# Designing an antibody Fv against pyridoxine/pyridoxamine 5'-phosphate oxidase

Target, pyridoxine/pyridoxamine 5'-phosphate oxidase from the Terrabacteria group: MLHVFYFTTNRSSMRVKQYINNTKACIYFCDKRFFRGVMLKGTMEVLQDNNSKEMIWQEGDTMYYSKGAIDPDYCVLKFTAESGRFYSNFKSEDLDC

Starting Fv, with heavy (HC) and light (LC) chains each numbered sequentially: VH: EVKLEESGGGLVQPGGSMKLSCATSGFILGLFDIDWVRQSPEKGLEWVAEIASQNFFGATYYAESVKGRFTISRDDSKRRVYLQMNTLRAEDTGIYYCTGTRWYYGLLLYWGQGTLVTVSA VL: DVVMTQTPLSLPVSLGNQASISCRSSQSLLDDDGNNRLHWYLQKPGQSPKLLIYKASNRYSGVPDRFSGSGSGTDFTLKISRVEAEDLGVYFCSQTYLAPFTFGSGTKLEIK

Predicted structure:
């Protein structure tokens, strides 16, 4: 199991600029279809190299980035988790990453 | 190019076991939720199971009709997802599709071509 | 479980004419983000399902503009403005609002 997580986001957004200046982060994923969520604390890094961006890219992402993997707003975030908590329908569990 | 290819189907007697495999390419499997959906003339399309992406630590979920009998698993280093089917019944007969996408798309986007499972005495 | 009711089950149509398919859900599919988690697929003979419309009204990449989806909440419609021979097959609606994900029984589009 990897404790490193990858996300896509807009490069021009205010949130990306904040990550460049401060790598500490707490993030939360929620999926109401299964009543599940994950909270993570760790370090966020913006990946700007084309190899990382192309590695993450898949063709369905054109629903969000019409110019493809070279879309100037396409940006990959790498999150390295230090600790976390998994929530699933009346239960929670601490995670050591 | 995203590709999903199922294999392992065939004829099996009731009470028997079978393991399906889904070979994947063209994407990083660890970032995808992967589901099995089956299709029969009698019941149409029926969701069977999901194994979540790394974002949810590969958590597994099952339709009530298969819970306790089927086990979904993933091997991201081999780019494969599996469905172990035990205690098979006639109503498990159908074409089994491997399908998936990024967890946040919230739909079943990419589908394989399916593998036929026939459970008959 | 969310029950998906699809009508008609069989839809004979002359080439060039309009086709309309209805899908109703047993509960609202409108999520907190304002998205209807209802999708339309076409399964051509001998093939797996292919996505046509996602989130009720959005055409997937490569889908011709003669396909349109509409509706919200519990009532949804797929329309084909001018049916072509390549449109023949079985159409399914599907919900991903809540697991277990469920599908309509299908509408077979066939030449009259």
């Amino acid at each position: 199991m990897l404790h490193v997580f990858y996300f896509t986001t807009n490069r021009s957004s205010m949130r990306v600029k904040q990550y460049i200046n401060n790598t500490k982060a707490c993030i939360y994923f929620c999926d109401k279809r299964f009543f599940r969520g994950v909270m993570l604390k760790g370090t966020m890094e913006v990946l700007q190299d084309n190899n990382s961006k192309e590695m993450i890219w898949q063709e369905g992402d054109t629903m969000y980035y019409s110019k493809g993997a070279i879309d100037p707003d396409y940006c990959v975030l790498k999150f390295t988790a230090e600790s976390g908590r998994f929530y699933s329908n009346f239960k929670s569990e601490d995670l050591d990453c | 190019e995203v590709k999903l290819e199922e294999s392992g189907g065939g004829l099996v007697q009731p009470g028997g076991s079978m393991k399906l495999s889904c070979a994947t390419s063209g994407f990083i499997l660890g970032l995808f939720d992967i589901d099995w959906v089956r299709q029969s003339p009698e019941k149409g399309l029926e969701w069977v199971a999901e194994i979540a992406s790394q974002n949810f630590f590969g958590a597994t979920y099952y339709a009530e009709s298969v819970k306790g009998r089927f086990t979904i698993s993933r091997d991201d280093s081999k780019r494969r997802v599996y469905l172990q089917m035990n205690t098979l019944r006639a109503e498990d007969t159908g074409i089994y599709y491997c399908t998936g996408t990024r967890w946040y798309y919230g739909l079943l986007l990419y589908w394989g071509q399916g593998t036929l499972v026939t459970v008959s005495a | 479980d969310v029950v998906m009711t699809q009508t008609p089950l069989s839809l004979p149509v002359s080439l060039g004419n309009q086709a309309s398919i209805s899908c109703r859900s047993s509960q609202s599919l409108l999520d907190d983000d304002g998205n209807n988690r209802l999708h339309w697929y076409l399964q051509k003979p001998g093939q797996s399902p292919k996505l046509l419309i996602y989130k009720a009204s959005n055409r997937y990449s490569g889908v011709p503009d003669r396909f349109s989806g509409s509706g919200s909440g519990t009532d949804f419609t797929l329309k084909i403005s001018r049916v072509e021979a390549e449109d023949l097959g079985v159409y399914f609606c599907s919900q991903t609002y809540l697991a277990p994900f469920t599908f309509g029984s299908g509408t077979k589009l066939e030449i009259k």

All structures and binding effects here are computed predictions, not measurements.

## The R33–F34 loop and the target's strands

Q: Does HC F32Y/LC F101L impair binding to the target?

A: Yes, predicted binding is impaired. In the starting design, HC F32 rests on target Q58, and LC F101 on target R33 and F34. The variant cannot be placed reliably. Leucine may cover that loop less well than a ring, but either replacement could be responsible. The starting design remains the template, the best design so far, on which the next step builds.

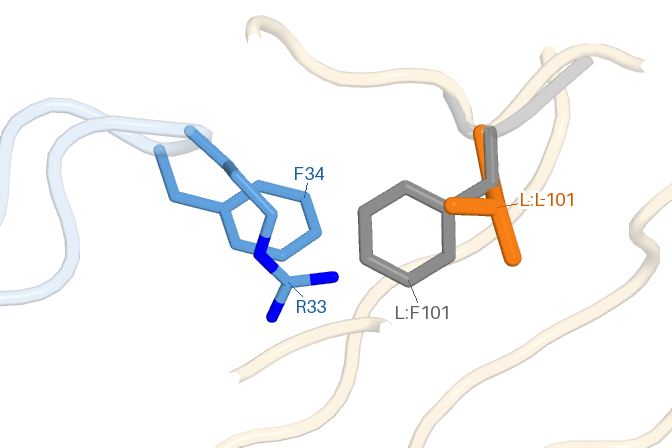
LC F101L beside target R33 and F34, with the old side chain gray, the new one orange and target residues blue. The close-ups each come from a single predicted structure, whose polar contacts are dashed; the text follows the consensus of the predictions, so the two can differ.

Q: What is the predicted binding consequence of HC F57L/W103F?

A: None. HC F57 touches target M1, F5, V38 and L95, while leucine shifts to L2, F86 and L95. At HC 103, the smaller ring still meets target F29. Both sites stay hydrophobic, which may explain the similar result. Neither replacement is kept.

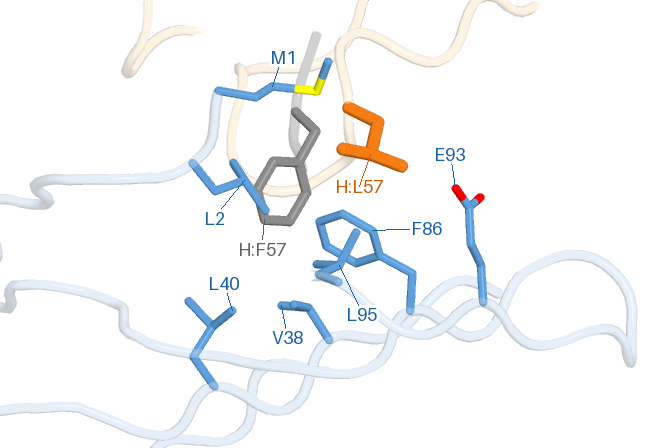
HC F57L among target M1, L2, V38, F86 and L95.

## The Q58–Y64 stretch

Q: Is HC Y110L/LC L98Q deleterious to binding?

A: No, it is predicted to be highly advantageous. HC Y110 hydrogen-bonds to target Q58 and the G60 backbone, whereas leucine makes no lasting contact. LC 98 leaves target F35 and only grazes R33. Elsewhere, HC F57 gains target F86, HC Y104 switches its hydrogen bond from target T8 to D61, and HC D33 loses its salt bridge to target R33. These contacts do not readily explain so large a gain. Both replacements enter the template.

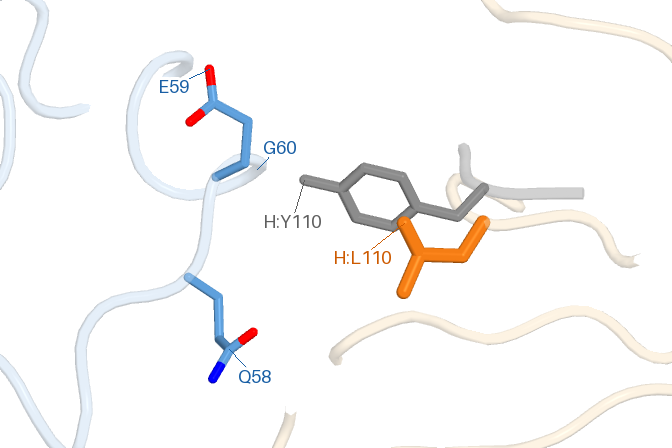
HC Y110L beside target Q58, E59 and G60.

Q: Does LC N35D/Y60L impair binding?

A: Yes, modelled binding is severely impaired. LC N35 has no stable target contact, while LC Y60 lies against target G60 and M63. No dependable complex emerges for the variant. Losing the ring against methionine could matter, as could adding a negative charge to an already acidic binder loop. The template stands.

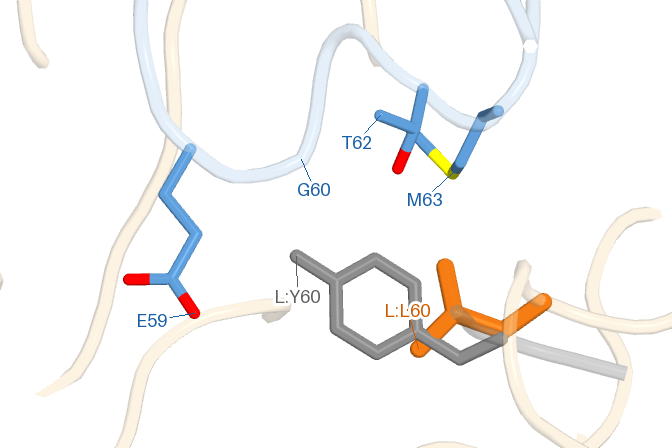
LC Y60L near target E59, G60, T62 and M63.

Q: What verdict describes the effect of HC Y104F/Y105F on binding?

A: Decline, predicted to be large. Both tyrosines hydrogen-bond to target D61 and touch Y64, and HC Y105 also covers target G60 and M63. The variant's position is uncertain. Phenylalanine keeps each ring but drops its hydroxyl, suggesting that at least one of the bonds to D61 matters. The pair is discarded.

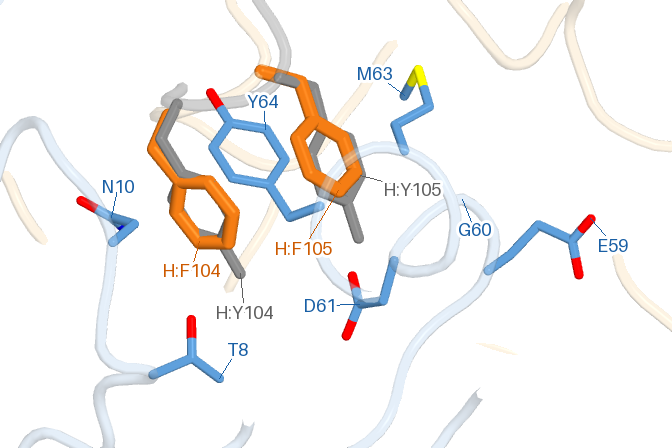
HC Y104F/Y105F with target T8, G60, D61, M63 and Y64.

## The strand surface and neighboring loop

Q: Is HC I28P/F57N deleterious to binding?

A: Yes, strongly so in the prediction. HC I28 leans on target M55, and HC F57 sits among target H3, F5, V38, F86 and L95. The variant has no trustworthy bound arrangement. Polar asparagine probably suits this largely hydrophobic patch poorly, though proline may also distort the first HC binding loop. The template is unchanged.

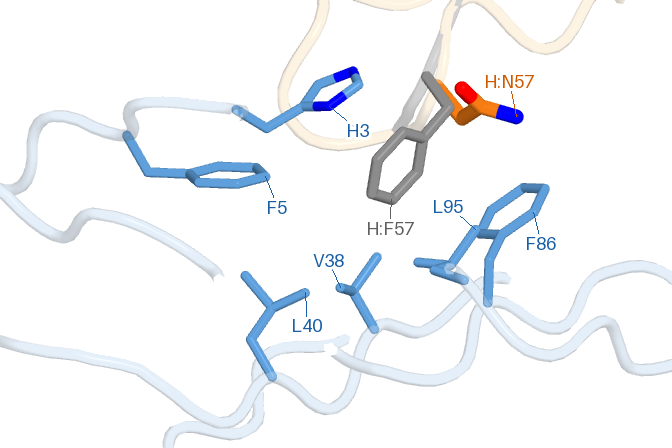
HC F57N, overlaid on the earlier design's pose, among target H3, F5, V38, F86 and L95.

Q: Does HC Y104W/G106T impair binding?

A: No, it improves predicted binding. Tryptophan keeps the packing and backbone hydrogen bond with target Y64 but gives up the bond to D61, so that bond appears dispensable at HC 104. Threonine settles against target R33, which glycine hardly reaches. HC L31 also gains target Y6, and HC L107 gains target M63. Broader packing may explain the benefit, and both replacements join the template.

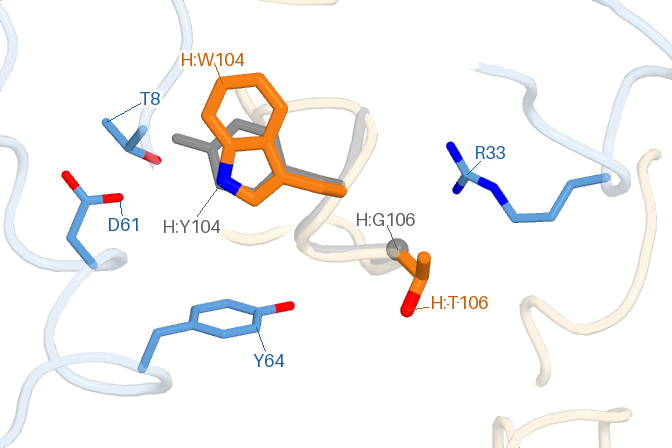
HC Y104W/G106T with target T8, R33, D61 and Y64.

Q: What does HC F56I/LC Y97I mean for binding?

A: Decline, and the computed drop is steep. HC F56 spans target F29, D31, R36, G37, V38 and F86, while LC Y97 only brushes target R33. The variant's contacts cannot be read reliably, but branched isoleucine probably cannot cover the surface that a flat ring does. Neither replacement is kept.

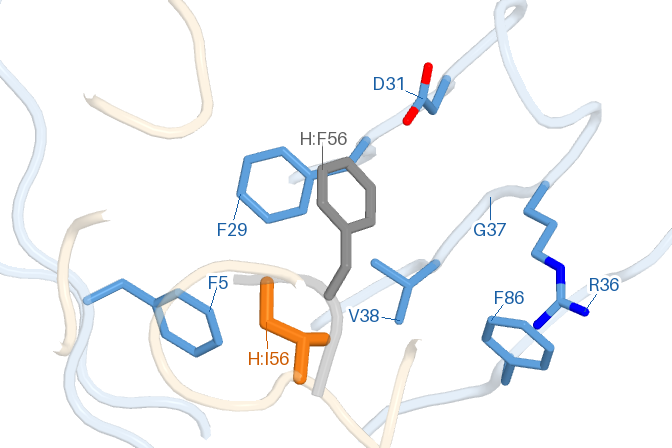
HC F56I against target F29, D31, R36, G37, V38 and F86.

Q: Is HC F27W/LC F101Y deleterious to binding?

A: Yes, it is predicted to be very deleterious. HC 27 skims target Q58 with either side chain. LC Y101 keeps the packing on target R33 and F34 and even adds a hydrogen bond to R33. The contacts do not explain the loss, a reminder that an extra hydrogen bond guarantees nothing. The template stands.

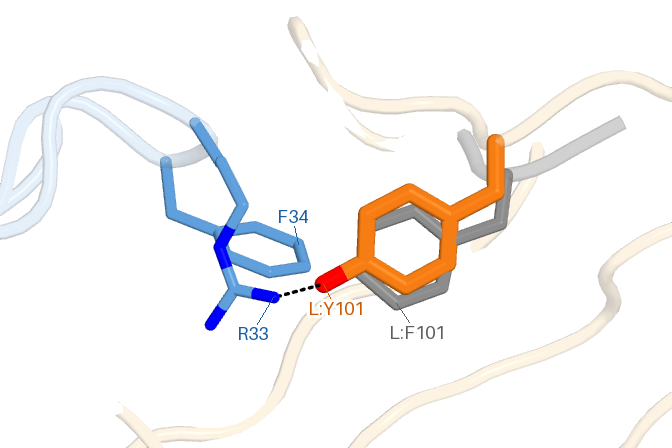
LC F101Y beside target R33 and F34.

Q: Does HC F57Q/LC Y54A impair binding?

A: Yes, expected binding falls sharply. HC F57 contacts target F5, V38, F86 and L95, and the framework residue LC Y54 lies on target M63. No convincing complex is found. A polar amide again seems a poor match at HC 57, where leucine is tolerated, but removing the LC ring could also be costly. The pair is dropped.

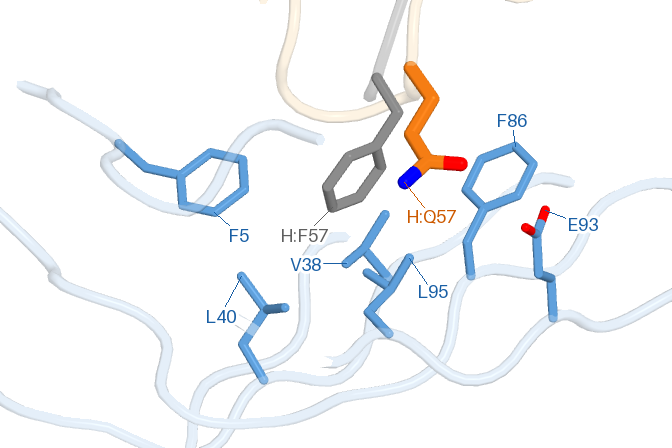
HC F57Q among target F5, V38, L40, F86 and L95.

## The surfaces around D61 and F29

Q: Which word sums up the binding consequence of HC W103F/Y105H?

A: Decline, by a wide predicted margin. HC W103 lies along target F29, C30 and D31, with a backbone hydrogen bond to R33. HC Y105 bonds to both the side chain and backbone of target D61. The variant's placement is unresolved. Because HC W103F is tolerated in an earlier step, albeit in another context, suspicion falls on histidine, which may be too short to make those bonds. The template is retained.

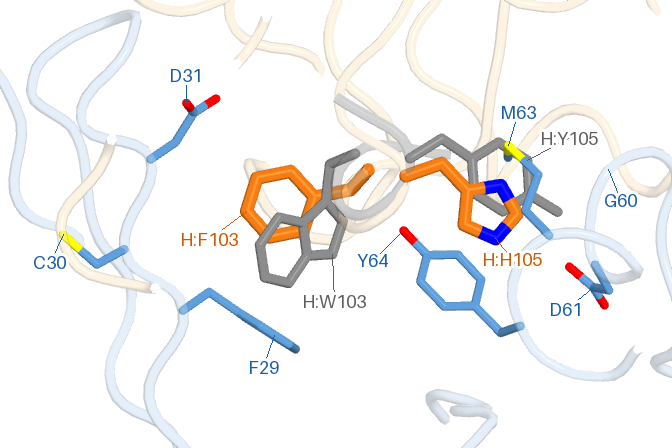
HC W103F/Y105H with target F29, C30, D31, D61, M63 and Y64.

Q: Is HC G26L/Y105M with LC Y54F/Y97I deleterious to binding?

A: Yes, the model finds it severely deleterious. HC G26 and LC Y97 have only glancing contact with target Q58 and R33, respectively, while HC Y105 and LC Y54 both meet target M63. The new contacts are uncertain. Methionine lacks the ring and hydroxyl that HC Y105 presents to target D61, a plausible cause, although four replacements prevent a firm assignment. None is kept.

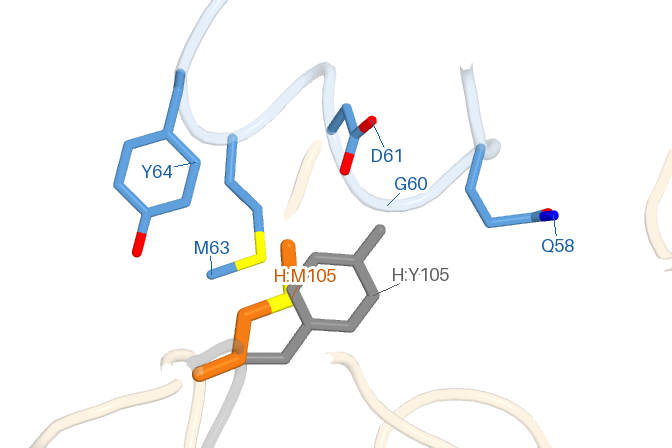
HC Y105M near target Q58, G60, D61, M63 and Y64.

Q: Does HC F56Y/Y105S with LC Y60F/A99F impair binding?

A: Yes, predicted binding is greatly impaired. All four positions touch the target in the template, and the variant finds no reliable fit. Serine probably cannot reproduce the reach of HC Y105 to target D61. Added bulk might also crowd HC 56 against the strands, or LC 99, where alanine touches target F34 and shares a backbone hydrogen bond with R33. LC 60, beside target M63, loses only its hydroxyl. The template stands.

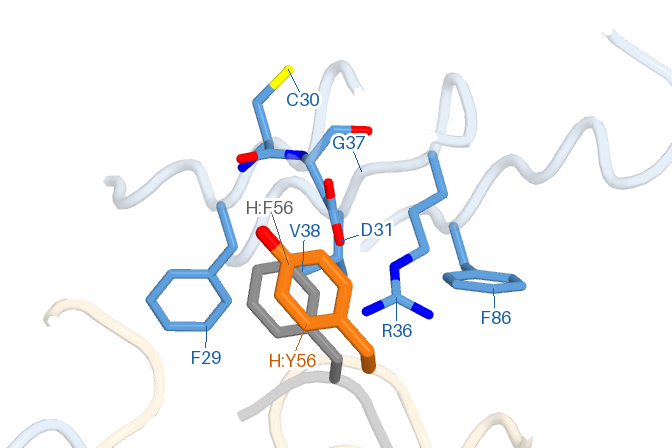
HC F56Y against target F29, D31, R36, G37, V38 and F86.

Q: How does binding respond to HC F56I/W104S?

A: Decline, a major one in the prediction. The replacements remove one ring from the patch around target F29 and another from target Y64, and the complex cannot be modelled with confidence. Lost aromatic packing is a likely cause. Both variants carrying HC F56I fare badly, though neither isolates it. The pair is discarded.

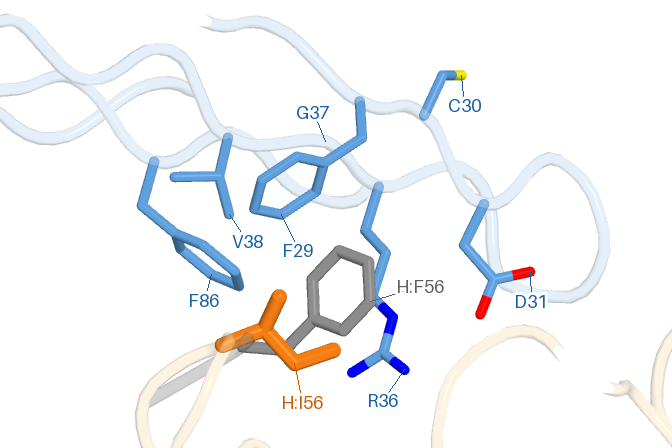
HC F56I beside target F29, C30, D31, R36, V38 and F86.

## The rim around Q58

Q: Is HC G30R/F32L/L110Y with LC T96S deleterious to binding?

A: No, it is predicted to be advantageous. Tyrosine at HC 110 restores the hydrogen bonds to target Q58 and the G60 backbone that leucine cannot make. HC R30 just reaches target Y6, while HC L31 loses it. HC 32 loosens its contact with target Q58, and LC 96 stays at the fringe of target R33. The restored bonds may help, but an earlier step improves while removing them, so tyrosine cannot take sole credit. All four replacements are carried forward.

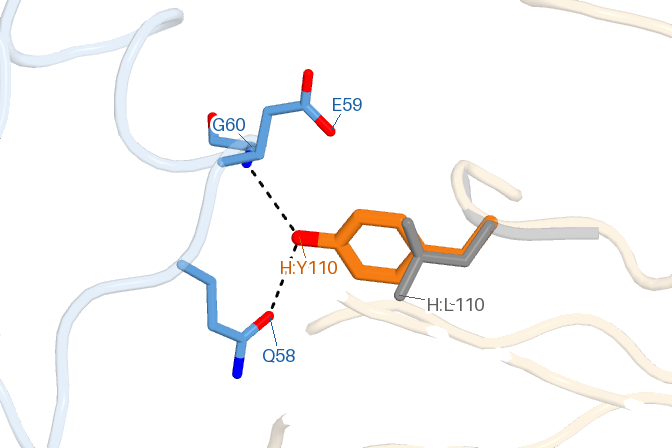
HC L110Y beside target Q58, E59 and G60.

## The whole interface

This last template is the best design overall, with a confidently modelled interface and far better predicted binding than the start. Its net replacements are HC G30R/F32L/Y104W/G106T and LC T96S/L98Q.

Final sequence: VH: EVKLEESGGGLVQPGGSMKLSCATSGFILRLLDIDWVRQSPEKGLEWVAEIASQNFFGATYYAESVKGRFTISRDDSKRRVYLQMNTLRAEDTGIYYCTGTRWWYTLLLYWGQGTLVTVSA VL: DVVMTQTPLSLPVSLGNQASISCRSSQSLLDDDGNNRLHWYLQKPGQSPKLLIYKASNRYSGVPDRFSGSGSGTDFTLKISRVEAEDLGVYFCSQSYQAPFTFGSGTKLEIK

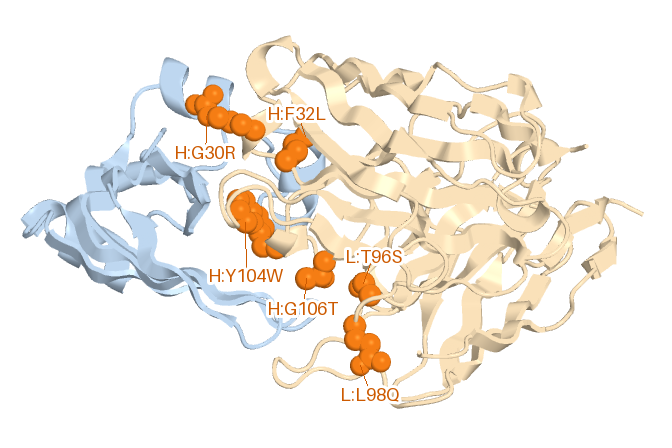
The final complex, with the target pale blue, the binder pale orange and side chains that differ from the start as orange spheres.

On the target's strands, the predictions favor hydrophobic cover: phenylalanine at HC 56, phenylalanine or leucine at HC 57, and an aromatic ring at HC 103. Around target D61, M63 and Y64, they favor tyrosine at HC 105 and a large ring at HC 104, supported by the HC R102 salt bridge to D61 and by LC Y54 and Y60 on M63.

At target R33 and F34, the favored design packs HC T106, small LC A99 and aromatic LC F101. Acidic side chains meet the flanking positive charges, with LC D31 and D32 at target K32, and HC E50 at target R36.

Since every step combines replacements, the cautions are inferences. The predictions argue against polar amides at HC 57, stripping the rings from HC 56 or HC 104, and replacing HC Y105 or LC F101, even with close chemical relatives.